A minibinder against BdrN, swap by swap

The target is BdrN, a protein from Clostridia, and the sequence used here may be just one domain of it. The site is made mostly of loops, including the C-terminal end of the chain, with one tryptophan contributed by a helix. The binder is a 91-residue miniprotein that meets this surface with its second and third helices. All structures and binding outcomes here are computed predictions, not laboratory measurements.

Target sequence: MKDETLASPIYHGFLPPKSRERQIDLTPRLYTQSGEKIHLTFLPLRPDCGNDPQWEDWNCYRSILAIGWPDCEQLLIPTLKQIFPVKDPTNGEVQEEFDLCFDNWIGKEDWERWILLVRNRLPSLSEKESAFLFSVLEWIETVLTYTTVMVVESNL

Starting binder: SRVTDRLSQEARDFLEFIIDEAEEIYENGLETEETKDEVLDNLLDFVNVLKGFVVAGKLQKSQLNGFVRVLIDANVTIEDIIEALRDFRDG

Predicted starting complex, target first:
């Protein structure tokens, strides 16, 4: 179910109509409690189905990562801020800072820099924090085998 | 001029509704997880309204940040929410 039936998901021709067809593939929790209202989602964009960032439903794969705010704030946001400014790979615009309220269009090269920053932090973190981040890194590395752009957005 | 002068009447009415709701909860000692959740849900909706004004160039992102901080603070009380809303309205 969560794995594609083909070696390359690029060729599925699967367009996600509205968000109801998106499927949260991974929701790790360490500090996030039940009932948390704020989260970030990581949305891998499809390369083979129109890449128009003006689409209200953003042409993305079904599999997404969702992380509650306490885990984002403690474990993701500090390093996410460090990779900025980033250049949106779809239109060339430079985004100066990570944005909590609006979309963050981040390309594969910038994600690879983020992965390195996170891996360098792992030895200074607890075993539980390292395990949390390792699962996120594995998900992102898998996604980057079939997409070159991932959007990060909050429900703010 | 005030930040609220740049908002539509509908947006100003919604802000006043949220303030009135939160004040009623606080004044009558009705703060529970459920009533706080209801106020926070209305705050999320109001943030989305404010994002529209930011996109239209009528509001700066920095003017939105105060609400975002209140929404993500796990220890926020109804009294804290009232203070933040009044500061936004009056500042």
């Amino acid at each position: 179910m969560k794995d594609e039936t083909l070696a390359s998901p690029i060729y599925h021709g699967f367009l996600p109509p509205k968000s109801r067809e998106r499927q949260i593939d991974l929701t790790p929790r360490l500090y996030t409690q039940s009932g948390e209202k704020i989260h970030l989602t990581f949305l891998p964009l499809r390369p083979d189905c129109g890449n128009d960032p003006q689409w209200e439903d953003w042409n993305c794969y079904r599999s997404i990562l969702a992380i509650g705010w306490p885990d984002c704030e403690q474990l993701l946001i500090p390093t996410l801020k460090q990779i900025f400014p980033v250049k949106d790979p779809t239109n060339g615009e430079v985004q100066e800072e990570f944005d909590l309220c609006f979309d963050n269009w981040i390309g594969k090269e910038d994600w690879e820099r983020w992965i390195l920053l996170v891996r360098n932090r792992l030895p200074s973190l607890s075993e539980k924090e390292s395990a949390f981040l390792f699962s996120v890194l594995e998900w992102i590395e898998t996604v980057l085998t079939y997409t070159t752009v991932m959007v990060v957005e909050s429900n703010l | 001029s005030r930040v609220t002068d740049r908002l539509s009447q509908e947006a100003r009415d919604f802000l006043e509704f949220i303030i009135d709701e939160a004040e009623e909860i606080y004044e009558n000692g009705l703060e529970t997880e459920e009533t706080k959740d209801e106020v926070l849900d209305n705050l999320l909706d109001f943030v989305n309204v404010l994002k529209g004004f930011v996109v239209a160039g009528k509001l700066q992102k920095s003017q939105l940040n105060g609400f975002v901080r209140v929404l993500i603070d796990a220890n926020v009380t109804i009294e804290d929410i009232i203070e933040a809303l009044r500061d936004f309205r009056d500042g």

On the binder's helix 2, Asp37 and Leu40 lie against target Lys37, and Asp41 forms a salt bridge with it. Further along, Leu44 touches the target's terminal Leu156, Lys51 hydrogen bonds to the backbone of target Cys101 and Leu156, and Val54 rests on target Phe102. On helix 3, Lys61 pairs with target Asp99 and leans on Phe102, Leu64 and Val68 meet target Cys101, and Ile72 sits against target Ile38 and Trp69. Every swap is made in the binder, and each mutant is built on and compared with the reference, meaning the best design so far.

Here Val47Leu/Leu64Pro lowers predicted binding, so the starting design remains the reference. Val47 only grazes target Leu156, while Leu64 lies against target Cys101. The mutant cannot be placed with confidence, leaving no new contacts to read. Proline lacks the backbone NH that a helix needs, so a disturbed helix 3 is a reasonable guess, though the two swaps are not separated.

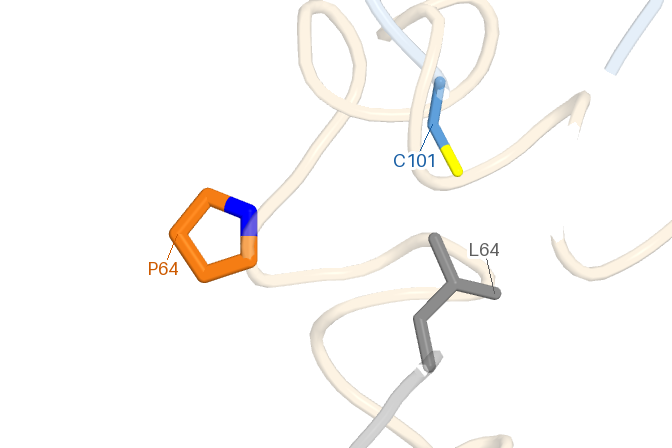
Leu64Pro near target Cys101, with the mutant laid onto the reference pose; in the close-ups, old side chains are gray, new ones orange and target residues blue. These views use one predicted model apiece and draw its polar contacts as dashes; the text counts only contacts that most of the models share.

Bearing Asn48His/Ile72Leu, the binder is predicted to bind much more strongly, and this becomes the reference. Where Asn48 hardly reaches target Leu156, His48 packs against it and hydrogen bonds to the backbone of target Asn155. Leu72 keeps the isoleucine's partners, target Ile38 and Trp69. Elsewhere, binder Asp37 gains a salt bridge to target Lys37, and binder Leu64 eases off Cys101. The new hydrogen bond may help pin the target's tail, and leucine may fit its hydrophobic patch better, but the credit belongs to the pair.

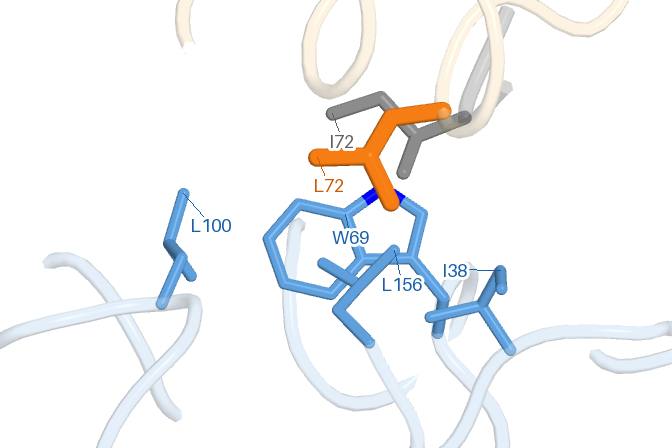
Ile72Leu among target Ile38, Trp69, Leu100 and Leu156.

If Asp41Ala/Leu44Tyr/Lys61Glu is applied, binding is expected to fall sharply, and the swaps are dropped. Ala41 gives up the salt bridge to target Lys37, and Glu61 puts a negative charge beside target Asp99, where lysine offered a positive one. Tyr44 hydrogen bonds to the backbone of target Asn155, but binder His48 loses its own bond there. Two ion pairs are gone and a repulsion is added, which plausibly explains the loss.

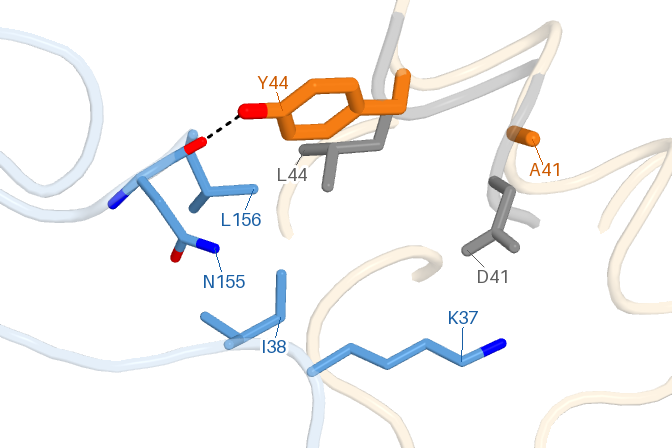
Leu44Tyr and Asp41Ala with target Lys37, Ile38, Asn155 and Leu156.

Here Leu40Met/Leu72Phe greatly lowers computed binding, and the reference stands. Met40 retains little of the leucine's contact with target Lys37. Phe72 still touches target Ile38 and reaches Leu156, but trades packing against Trp69 for a backbone hydrogen bond. Binder Leu44 and Leu71 both come off target Leu156, so the larger ring may be rearranging its neighbours at a cost that new contacts elsewhere do not repay.

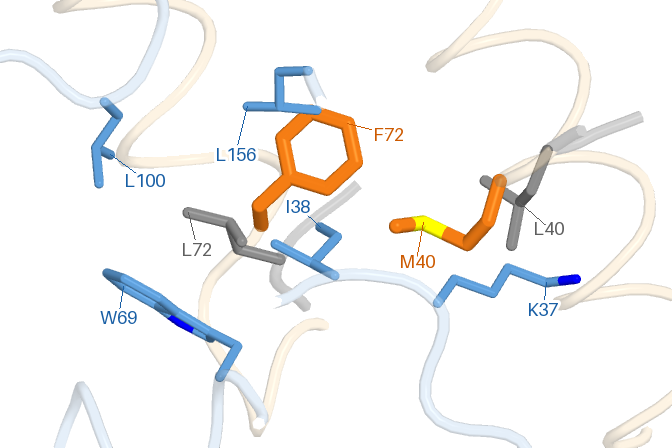
Leu72Phe and Leu40Met with target Lys37, Ile38, Trp69 and Leu156.

With Asp37Arg/Leu44Phe, the binder is predicted to bind less strongly, so neither swap is kept. Phe44 touches the same target residues as leucine, Ile38 and Leu156. Arg37, however, loses both the packing and the salt bridge to target Lys37 and finds no lasting partner. Reversing a charge next to that lysine looks the likelier cause.

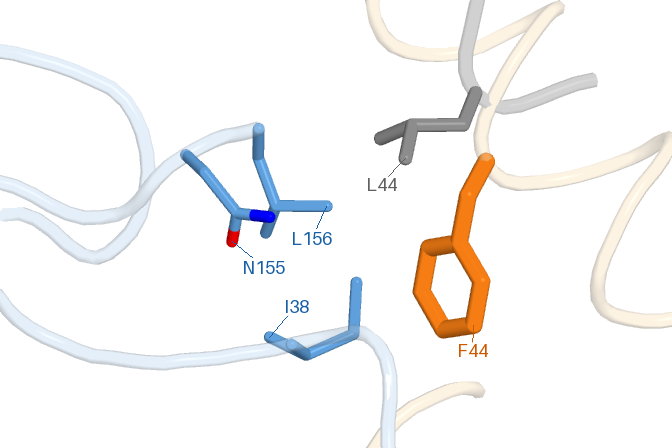
Leu44Phe beside target Ile38, Asn155 and Leu156.

If the binder takes Leu44Trp/Lys61Leu, modelled binding goes down steeply, and the mutant is set aside. Trp44 spreads beyond target Ile38 and Leu156 to Met1, Lys37 and Asn155, while Leu61 lies on target Cys101 and Phe102 without the ion pair to Asp99. The binder shifts, and its Asp37 loses the salt bridge to target Lys37. The indole touches more of the target, but perhaps only by pushing the binder out of register.

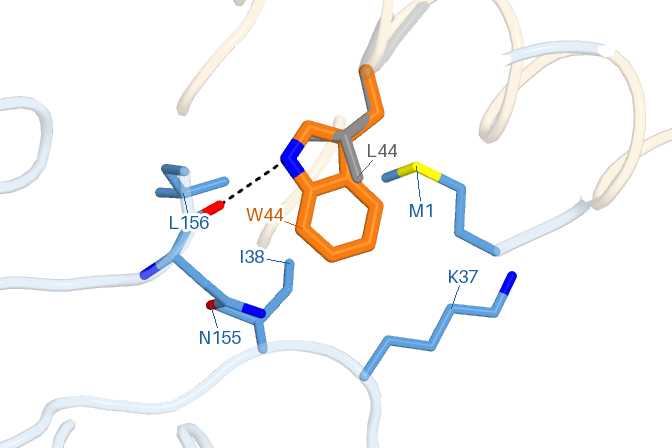
Leu44Trp with target Met1, Lys37, Ile38, Asn155 and Leu156, the reference binder laid onto the new pose.

Here Val54Ala/Lys61Leu/Val68Leu cuts predicted binding heavily and is not carried forward. Ala54 no longer reaches target Phe102, and Leu61 holds neither of the lysine's partners, Asp99 and Phe102. Leu68 makes fuller contact with target Cys101 and Leu156 than valine does, yet the pose moves and binder His48 stops packing against Leu156. Uncovering Phe102 probably contributes.

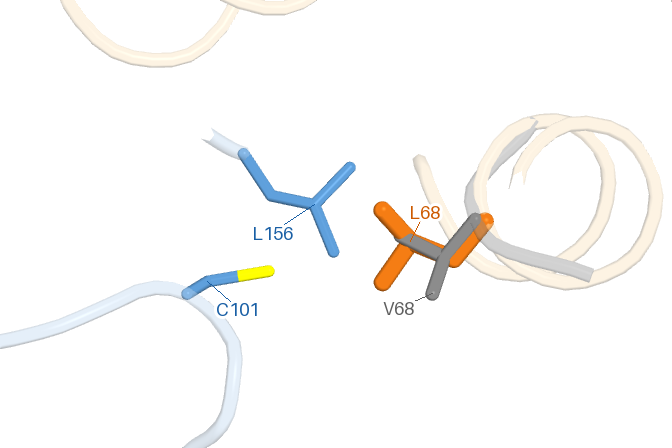
Val68Leu near target Cys101 and Leu156, the reference binder laid onto the new pose.

Bearing Val47Phe/Lys61Ile/Leu64Met, the binder is predicted to bind more strongly, and all three swaps join His48 and Leu72 in the reference. Phe47 reaches both target Cys101 and Leu156, where valine only brushed the latter. Ile61 gives up the salt bridge to target Asp99 but lies against Cys101 and Phe102. Met64 has no persistent target contact, and binder Lys51 loses its packing on Cys101 while keeping its hydrogen bonds. More hydrophobic cover around Cys101 seems to be worth the lost ion pair, although no swap is isolated.

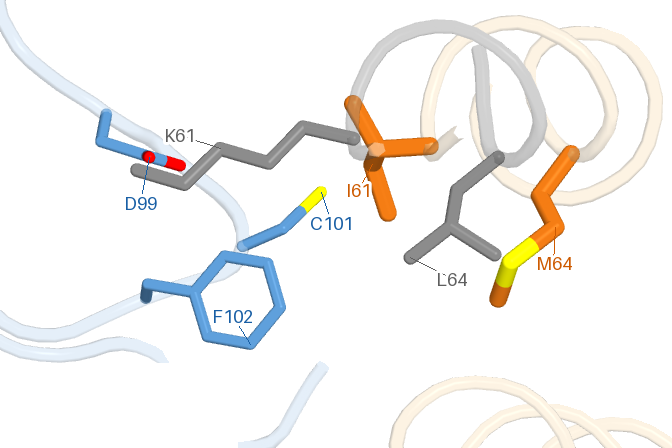
Lys61Ile and Leu64Met with target Asp99, Cys101 and Phe102.

If Leu40Asp/Val54Ile/Val68Leu is applied to this new reference, binding is expected to drop a long way, and the swaps are discarded. Asp40 lies against target Lys37 as leucine does, without forming a salt bridge. Ile54 loses target Phe102, as does binder Ile61, and Leu68 makes no steady contact in place of valine's glancing ones. Both a smaller and a larger residue at position 54 have now lost Phe102, hinting at a close fit for valine, though both came with Val68Leu.

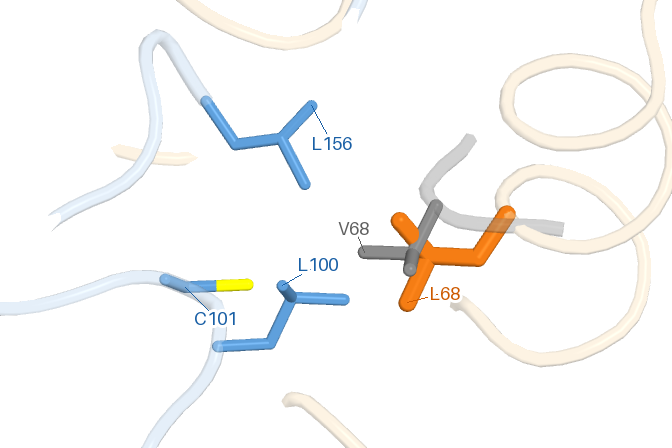
Val68Leu with target Leu100, Cys101 and Leu156.

Here Lys51Trp/Val54Ile lowers modelled binding severely, leaving the reference unchanged. Lys51 ties two target segments together through the backbones of Cys101 and Leu156, whereas Trp51 merely rests on Cys101. The binder moves, its Ile54 and Ile61 lose target Phe102, and its Leu44 leaves Leu156. A bulky ring with one donor is presumably a poor substitute for a flexible amine that can serve several backbone oxygens.

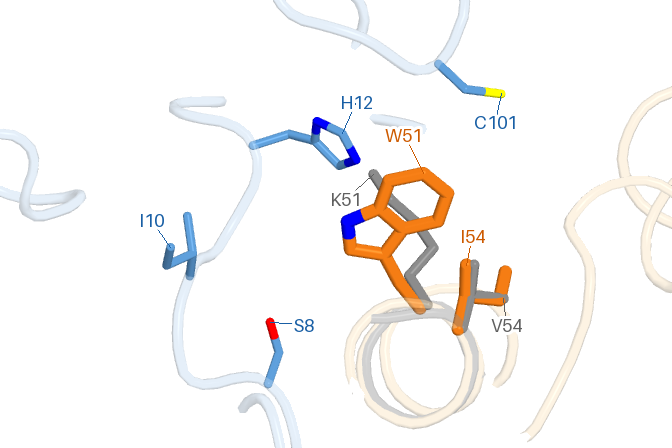
Lys51Trp and Val54Ile with target Ser8, Ile10, His12 and Cys101, the reference binder laid onto the new pose.

Carrying Phe47Tyr/Lys51Glu, the binder is computed to bind far less strongly, and the pair is rejected. Glu51 cannot donate the lysine's hydrogen bonds and instead pairs with target Lys18 in a displaced pose. Tyr47 keeps target Leu156 but loses Cys101, and binder Ile61 leaves both Cys101 and Phe102. The new salt bridge apparently does not make up for releasing that loop.

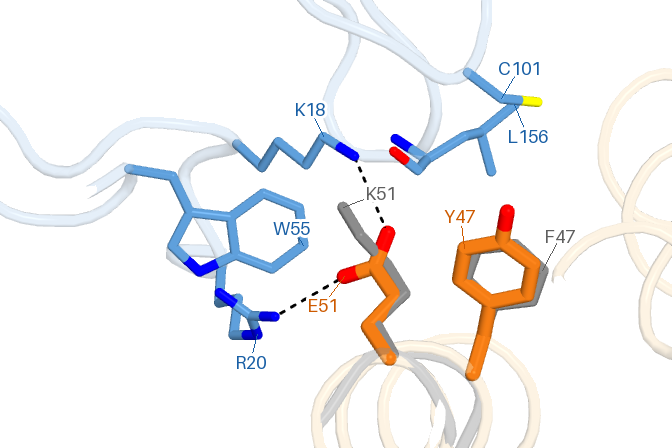
Lys51Glu and Phe47Tyr with target Lys18, Arg20, Trp55, Cys101 and Leu156, the reference binder laid onto the new pose.

If Asp37Glu/Phe47Gly is introduced, predicted binding falls sharply, so the reference holds. Glu37 preserves both the packing and the salt bridge with target Lys37, while Gly47 has nothing to offer target Cys101 and Leu156. That points to position 47, where glycine removes the ring and may also loosen the helix. An added hydrogen bond from binder His48 to the Leu156 backbone does not rescue it.

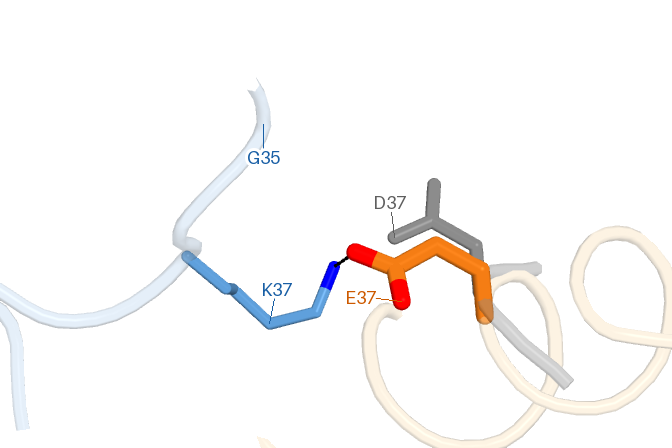
Asp37Glu beside target Gly35 and Lys37.

Here His48Asn/Leu72Ile, which undoes the earlier pair, greatly lowers predicted binding, and His48 and Leu72 stay. Asn48 loses the hydrogen bond to target Asn155 and only skims the tail, while Ile72 still meets target Ile38 and Trp69. The pair therefore matters in this background too. The contacts suggest that histidine's longer reach is the reason, but again the two swaps travel together.

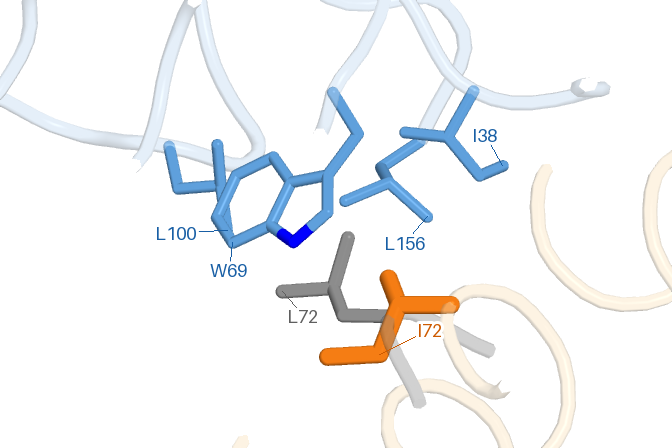
Leu72Ile among target Ile38, Trp69, Leu100 and Leu156.

Bearing Asp37Ala/Phe47Trp, the binder is expected to bind much more weakly, and neither swap is retained. Ala37 loses the salt bridge and nearly all contact with target Lys37. Trp47 keeps the phenylalanine's partners, target Cys101 and Leu156, but binder Leu44 comes away from Leu156. The missing charge, crowding by the indole, or both could be responsible.

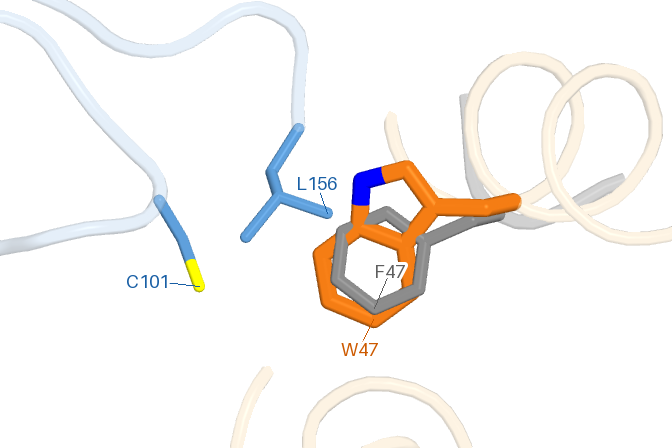
Phe47Trp with target Cys101 and Leu156.

If His48Met/Lys51Leu/Ile61Met is applied, computed binding goes far down, and the reference is kept. No reliable pose emerges, so what Met61 does with the isoleucine's partners, target Cys101 and Phe102, is unknown. Chemically, the side chains of Met48 and Leu51 cannot make the hydrogen bonds to the backbone of target Asn155, Cys101 and Leu156, and losing all those anchors is a plausible cause.

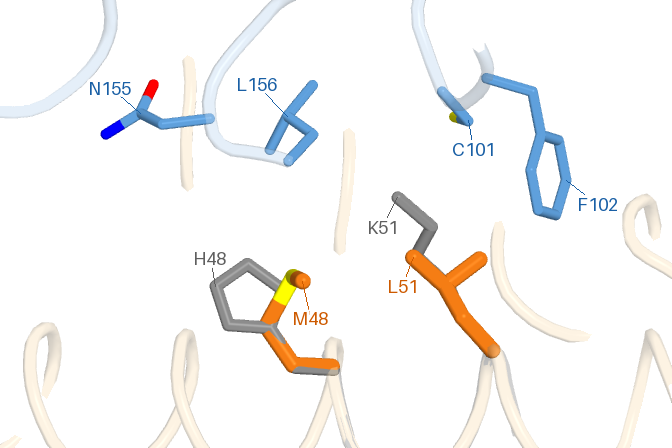
Lys51Leu and His48Met with target Cys101, Phe102, Asn155 and Leu156, the mutant laid onto the reference pose.

Here Asp41Tyr/Leu72Phe reduces predicted binding by a wide margin and is dropped. The mutant's placement is too uncertain to give contacts. Tyr41 removes a charge that pairs with target Lys37, and Phe72 puts a ring where leucine fits against target Ile38 and Trp69. Both changes echo earlier losing mutants, and either might be to blame.

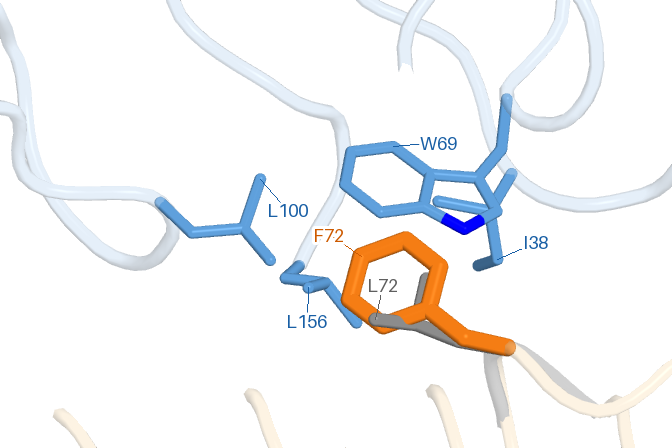
Leu72Phe with target Ile38, Trp69, Leu100 and Leu156, the mutant laid onto the reference pose.

With Asp41Glu/Lys51Trp/Leu72Glu, the binder is modelled to bind far less strongly, and the reference stays. Again there is no trustworthy pose, so any explanation rests on chemistry. Glu41 keeps the charge facing target Lys37, but Trp51 removes the amine that links target Cys101 and Leu156. Glu72 would bring a carboxylate against target Ile38 and Trp69, where shedding its water is probably costly.

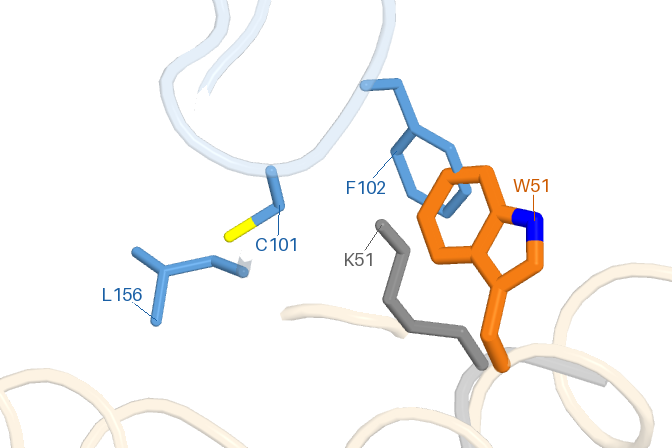
Lys51Trp with target Cys101, Phe102 and Leu156, the mutant laid onto the reference pose.

If the binder takes Ile61Gln/Val68Met/Leu71Tyr, binding is predicted to fall steeply, and these swaps are left out. In the reference, Ile61 covers target Cys101 and Phe102, Val68 lightly touches target Leu100, Cys101 and Leu156, and Leu71 rests on Leu156. A polar amide and two larger side chains may suit this hydrophobic surface poorly, but the mutant's pose is too doubtful for contacts to explain the result.

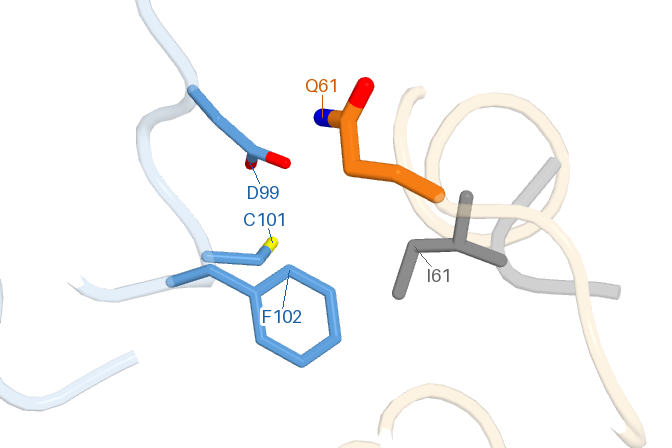
Ile61Gln near target Asp99, Cys101 and Phe102.

The best design overall is Val47Phe/Asn48His/Lys61Ile/Leu64Met/Ile72Leu. It is predicted to bind far better than the starting binder, and its interface is modelled with confidence.

Final binder: SRVTDRLSQEARDFLEFIIDEAEEIYENGLETEETKDEVLDNLLDFFHVLKGFVVAGKLQISQMNGFVRVLLDANVTIEDIIEALRDFRDG

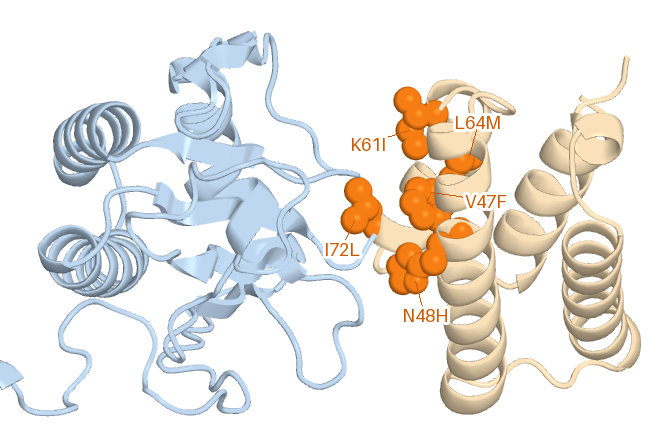
The whole final complex, with the target pale blue, the binder pale orange and the side chains that differ from the start as orange spheres.

The predictions favor a binder that holds the target's chain end and its Cys101 loop with hydrogen bonds, then surrounds them with well-sized hydrophobic side chains. Since every mutant combines swaps, the preference at any one position is an inference. The polar anchors are binder Lys51, bonding to the backbone of target Cys101 and Leu156, and binder His48, bonding to that of Asn155. Target Lys37 is best met by acidic residues at binder positions 37 and 41, with Leu40 alongside.

For packing, the predictions favor binder Phe47 across target Cys101 and Leu156, binder Val54 and Ile61 on target Phe102, leucines at 44 and 71 around target Leu156, and leucine at 72 against target Ile38 and Trp69. The salt bridge to target Asp99 appears dispensable, and binder Met64 has no clear role at the interface. They disfavor replacing Lys51 or His48, removing the acids that face Lys37, uncovering Phe102, and putting proline or glycine into the contact helices. Extra bulk is no general remedy either: phenylalanine at 47 belongs to the best design, but every mutant with an aromatic ring at binder position 44, 51, 71 or 72 is predicted to bind less well.